Client: Which surface of the target does this binder cover?

Consultant: A helical patch on a putative bacterial CheA signal transduction histidine kinase, where hydrophobic and aromatic side chains lie beside a row of glutamates. Every structure and binding outcome here is computed, not measured.

Client: The target's sequence is: MGARSDLDSTFDYEIVDEFLEHYSMMVDSMDIMIIDLSKPNMYEQSIDELFRVFHNIKSASSYLKISQMAKLAAFVEDALENIRTNHSSANEETINWLLEISDMFNAWKNDLTLDKELSRIKFSLLKLPDLENN

The starting minibinder, 66 residues long, is: SKLNAEEVLKALFKAGASMFIDYGVKKAFGKGASKEEIEEAIREAAKKHNISDEELNDALETLRSL

Call the best design so far the incumbent, beginning with this one. Binder F20, in helix 2, rests against target S59, A60 and Y63. I'm curious whether F20→L holds the target more firmly.

Consultant: No, far less firmly, by prediction. No reliable bound arrangement emerges, perhaps because leucine cannot replace the broad ring against target Y63.

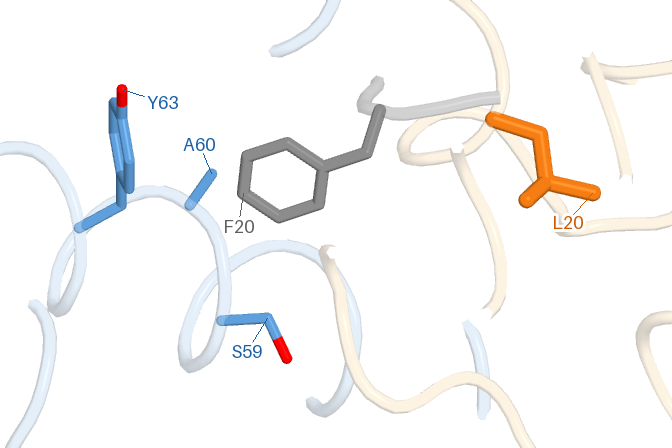
F20→L overlaid on the incumbent's pose, with the old side chain gray, the new one orange, and target S59, A60 and Y63 blue. In every panel, a dashed line is a polar contact in that particular model; some don't hold up in repeat predictions, and the text doesn't count them.

Client: Take A15→D, D22→Y, Y23→F and D58→N together. Binder A15 grazes target R52, D58 forms a salt bridge with it, and D22 lies against target E18. Binder Y23 touches target E14, I15 and E18, hydrogen-bonding to E14. Is the set neutral for binding?

Consultant: No, it's predicted to be detrimental. The binder's placement is uncertain. Losing the salt bridge or hydrogen bond may matter, but no single mutation can be blamed.

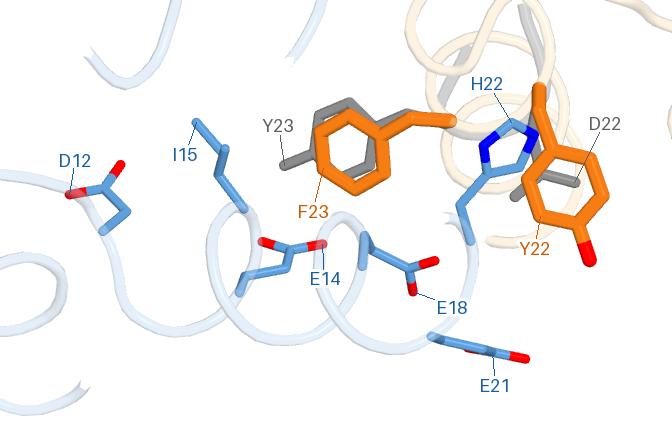
Y23→F and D22→Y near target E14, I15, E18 and H22.

Client: Binder A17's backbone hydrogen-bonds to target H22, M19 nestles among target I15, E18, F19, H22 and A60, and E55 skims target R52, H55 and N56. A17→D, M19→F and E55→A, plus Y23→M: good idea or bad?

Consultant: Bad idea; modelled binding drops sharply, with no dependable pose. Two packing residues change at once, a possible cause that this design cannot isolate.

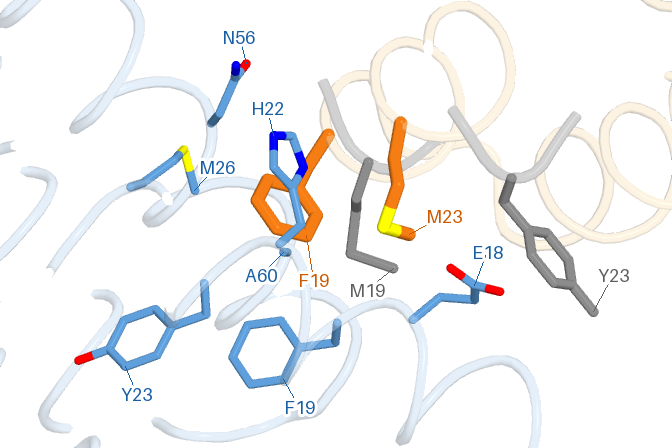
M19→F and Y23→M near target E18, F19, H22 and A60.

Client: Is binding impaired by A15→V, at the helix 1 alanine that brushes target R52?

Consultant: Yes, severely, in the prediction. The binder finds no convincing placement, and so faint an original contact doesn't explain why.

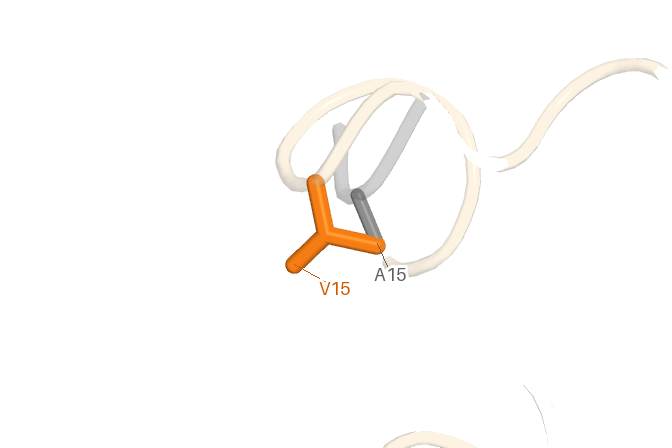
A15→V overlaid on the incumbent's pose.

Client: Does Y23→E, replacing the helix 2 ring on target E14, I15 and E18, give a firmer hold than the incumbent's?

Consultant: No, a much weaker one is expected. The new contacts are unresolved, but glutamate probably sacrifices packing while repelling the target's two glutamates.

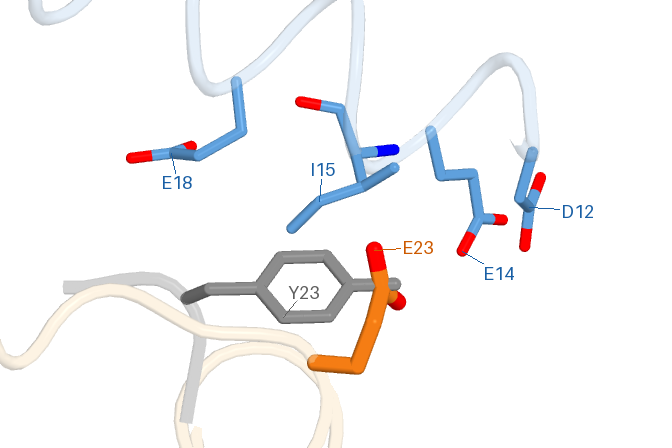
Y23→E overlaid near target E14, I15 and E18.

Client: Is M19→G neutral? That helix 2 methionine reaches target I15, E18, F19, H22 and A60.

Consultant: No, it's computed to be highly detrimental, leaving no trustworthy pose. Glycine presumably empties that pocket and may loosen the helix.

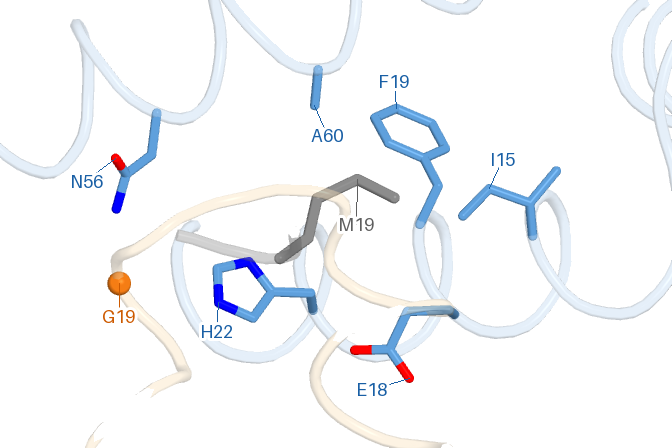
M19→G overlaid near target I15, F19, H22 and A60.

Client: F20→H, at the ring touching target S59, A60 and Y63: good idea or bad?

Consultant: Bad idea; predicted binding falls steeply and the pose is uncertain. Histidine is aromatic but more polar. Taken with leucine, it suggests this site prefers a large, nonpolar ring.

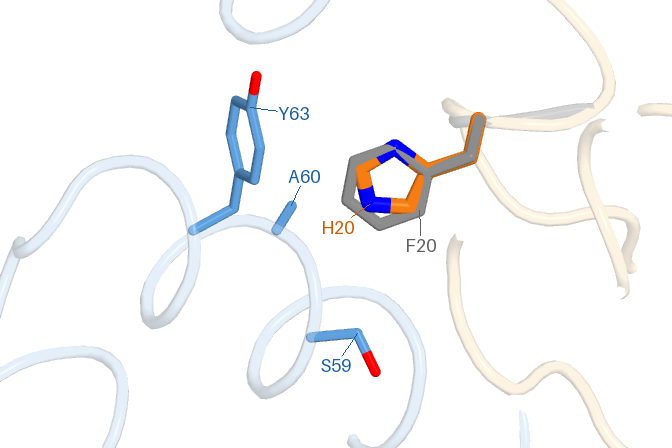
F20→H overlaid near target S59, A60 and Y63.

Client: Binder S18, in a loop, lightly touches target H22 and N56. Is binding impaired by S18→D combined with M19→F, Y23→M and E55→A?

Consultant: Yes, heavily, as modelled, and no clear pose remains. Three mutations recur from an earlier losing design, which casts suspicion on that trio without singling one out.

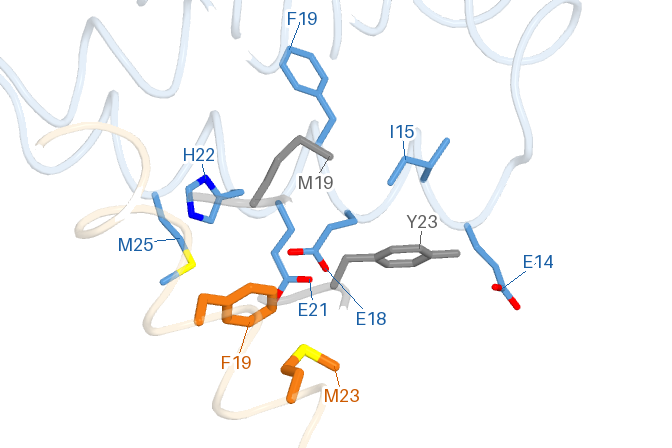
M19→F and Y23→M overlaid near target E14, I15, E18, F19 and H22.

Client: I wonder whether A15→L, where alanine just reaches target R52, tightens the hold.

Consultant: No, the predicted hold is far looser, without a settled placement. Since valine also loses, there may be little room here, possibly within the binder's own fold.

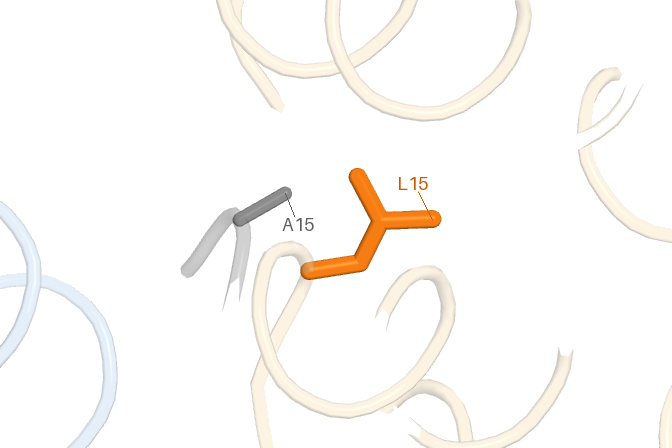
A15→L overlaid on the incumbent's pose.

Client: Is M19→Y a neutral change in the pocket lined by target I15, F19, H22 and A60?

Consultant: No, it's expected to be very harmful. Its contacts can't be assigned, but a rigid, bulky ring may not fit where flexible methionine does.

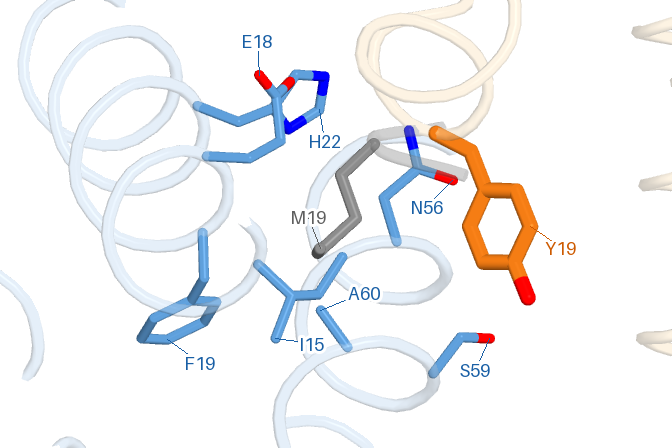
M19→Y overlaid near target I15, F19, H22 and A60.

Client: The binder's loop residue G16 hydrogen-bonds through its backbone to target N56. G16→Q: good or bad for binding?

Consultant: Bad; computed binding drops a long way, with no credible pose. The loop may need a backbone shape, or a close approach, that glycine allows.

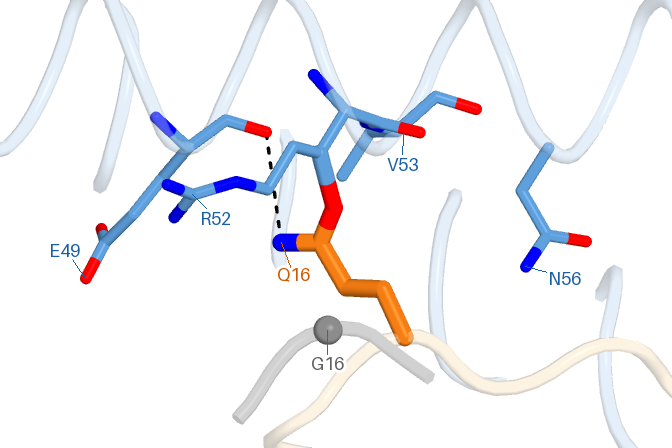
G16→Q near target R52, V53 and N56.

Client: Does M19→N, at the methionine enclosed by target I15, F19, H22 and A60, impair binding?

Consultant: Yes, greatly, by prediction, and the placement is again unclear. Asparagine is short and polar. The substitutions so far suggest this pocket needs length, flexibility and hydrophobicity together.

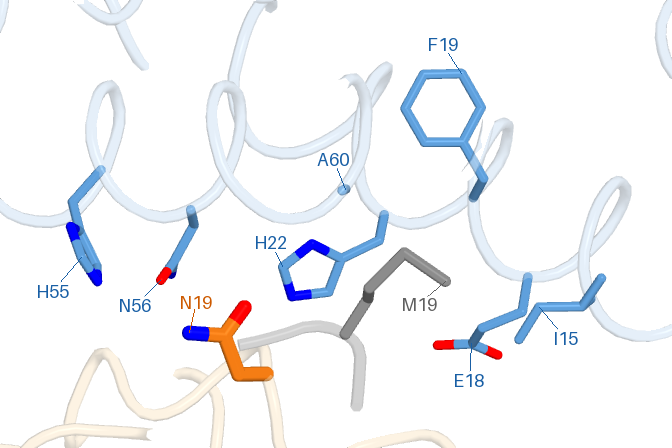
M19→N overlaid near target I15, F19, H22 and A60.

Client: Binder F13, in helix 1, lies on target H22, M25 and M26. Does F13→Y bind more firmly?

Consultant: No, about as firmly in the prediction, so the incumbent stays. Tyrosine keeps target H22 and M25 but not M26; the shared ring probably does most of the work.

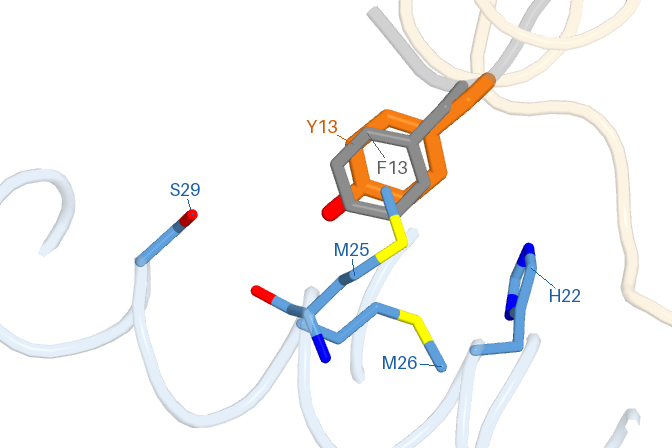
F13→Y near target H22, M25 and M26.

Client: Binder D22, in helix 2, presses against the similarly charged target E18. Is D22→R neutral?

Consultant: No, it's predicted to be strongly beneficial, and this design becomes the incumbent. Arginine forms a salt bridge with target E18 and leans on target H22. Binder M19 gains a backbone hydrogen bond to target H22 and contact with L64, while losing E18. Turning repulsion into attraction is the likely reason.

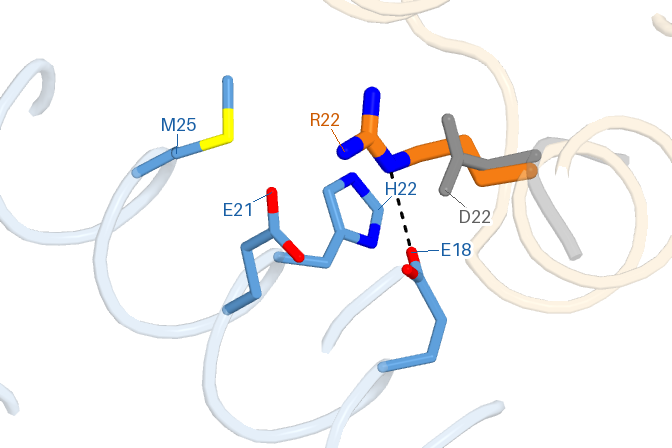
D22→R near target E18, E21 and H22.

Client: With R22 in place, binder Y23 rests on target E14, I15 and E18. Y23→L: good idea or bad?

Consultant: Good idea; predicted affinity rises, and the mutation is kept. Leucine touches the same three residues. Binder K27 gains a salt bridge with target E14, M19 trades target L64 for E18, and F20 loses target S59. A smaller hydrophobic side chain may let helix 2 settle better along the acidic row.

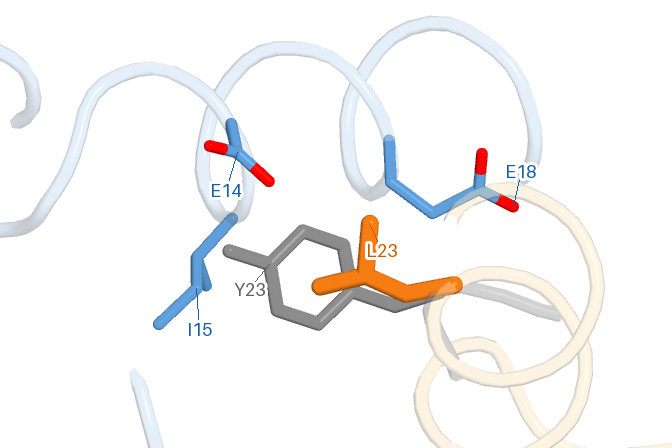
Y23→L near target E14, I15 and E18.

Client: Is binding impaired by N4→S, S18→N, K27→R and E61→K together? Binder N4 and E61 make no lasting target contact, S18 skims target H22 and N56, and K27 pairs with target E14.

Consultant: Not at all; modelled binding is enhanced, and all four join the incumbent. Binder R27 keeps the salt bridge, N18 additionally brushes target S59, and S4 and K61 still lack steady contacts. Binder F20 gains target I15 and E54 pairs with target R52, while H49 leaves target Y63. Which mutation helps is unknown.

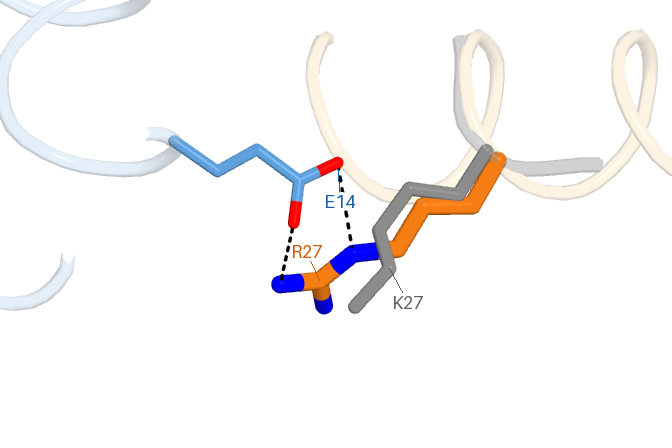
K27→R beside target E14.

Client: The binder's loop residue A17 now only grazes target H22 and N56. Does A17→V leave the target more firmly bound?

Consultant: No, less firmly, as computed, so alanine stays. Valine makes the same faint contacts, but binder E54 loses its salt bridge with target R52. The branched side chain may shift the loop and the binder's seating.

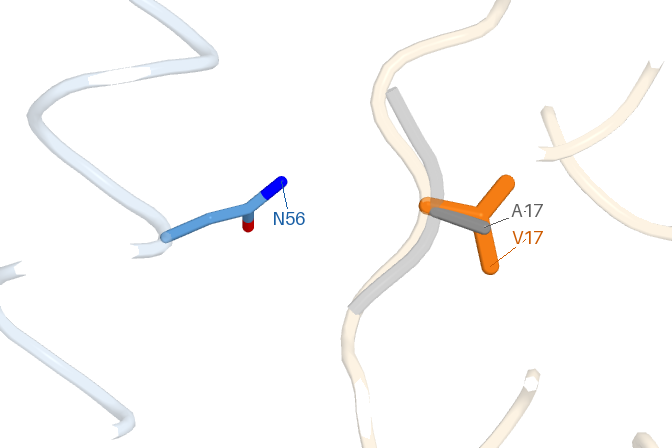
A17→V beside target N56.

Client: Which design is best overall?

Consultant: The one carrying N4→S, S18→N, D22→R, Y23→L, K27→R and E61→K. It is predicted to bind far better than the start, with a confidently modelled interface.

Its sequence is: SKLSAEEVLKALFKAGANMFIRLGVKRAFGKGASKEEIEEAIREAAKKHNISDEELNDALKTLRSL

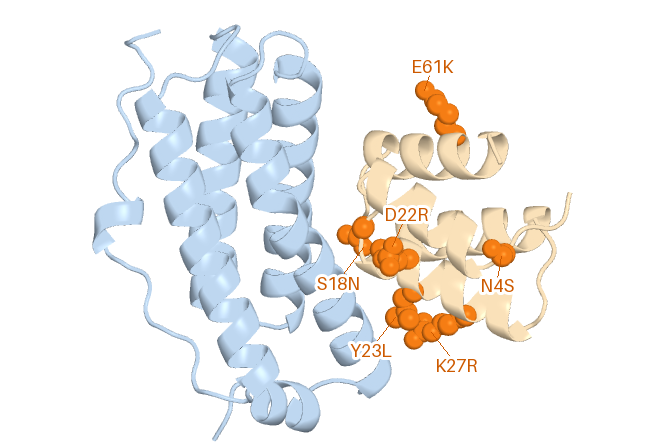
The final complex, with the target pale blue, the binder pale orange, and side chains that differ from the start as orange spheres.

Client: What does this target want from a binder?

Consultant: The predictions favor a hydrophobic center on helix 2: flexible M19 against target I15, F19 and A60, aromatic F20 against target I15 and Y63, and compact L23 against target E14, I15 and E18. At binder position 13, either phenylalanine or tyrosine covers target H22 and M25.

Around that center, they favor complementary charges. Binder R22, K26 and R27 meet the target's E14, E18 and E21 row, with position 22 giving the clearest single gain. Binder E54 and D58 pair with target R52, and E55 hydrogen-bonds to target H55, though no design isolates those contributions.

They also favor keeping binder A15, G16 and A17 small. They argue against acids at binder positions 22 and 23, leucine or histidine at 20, and tiny, polar or bulky aromatic replacements for M19.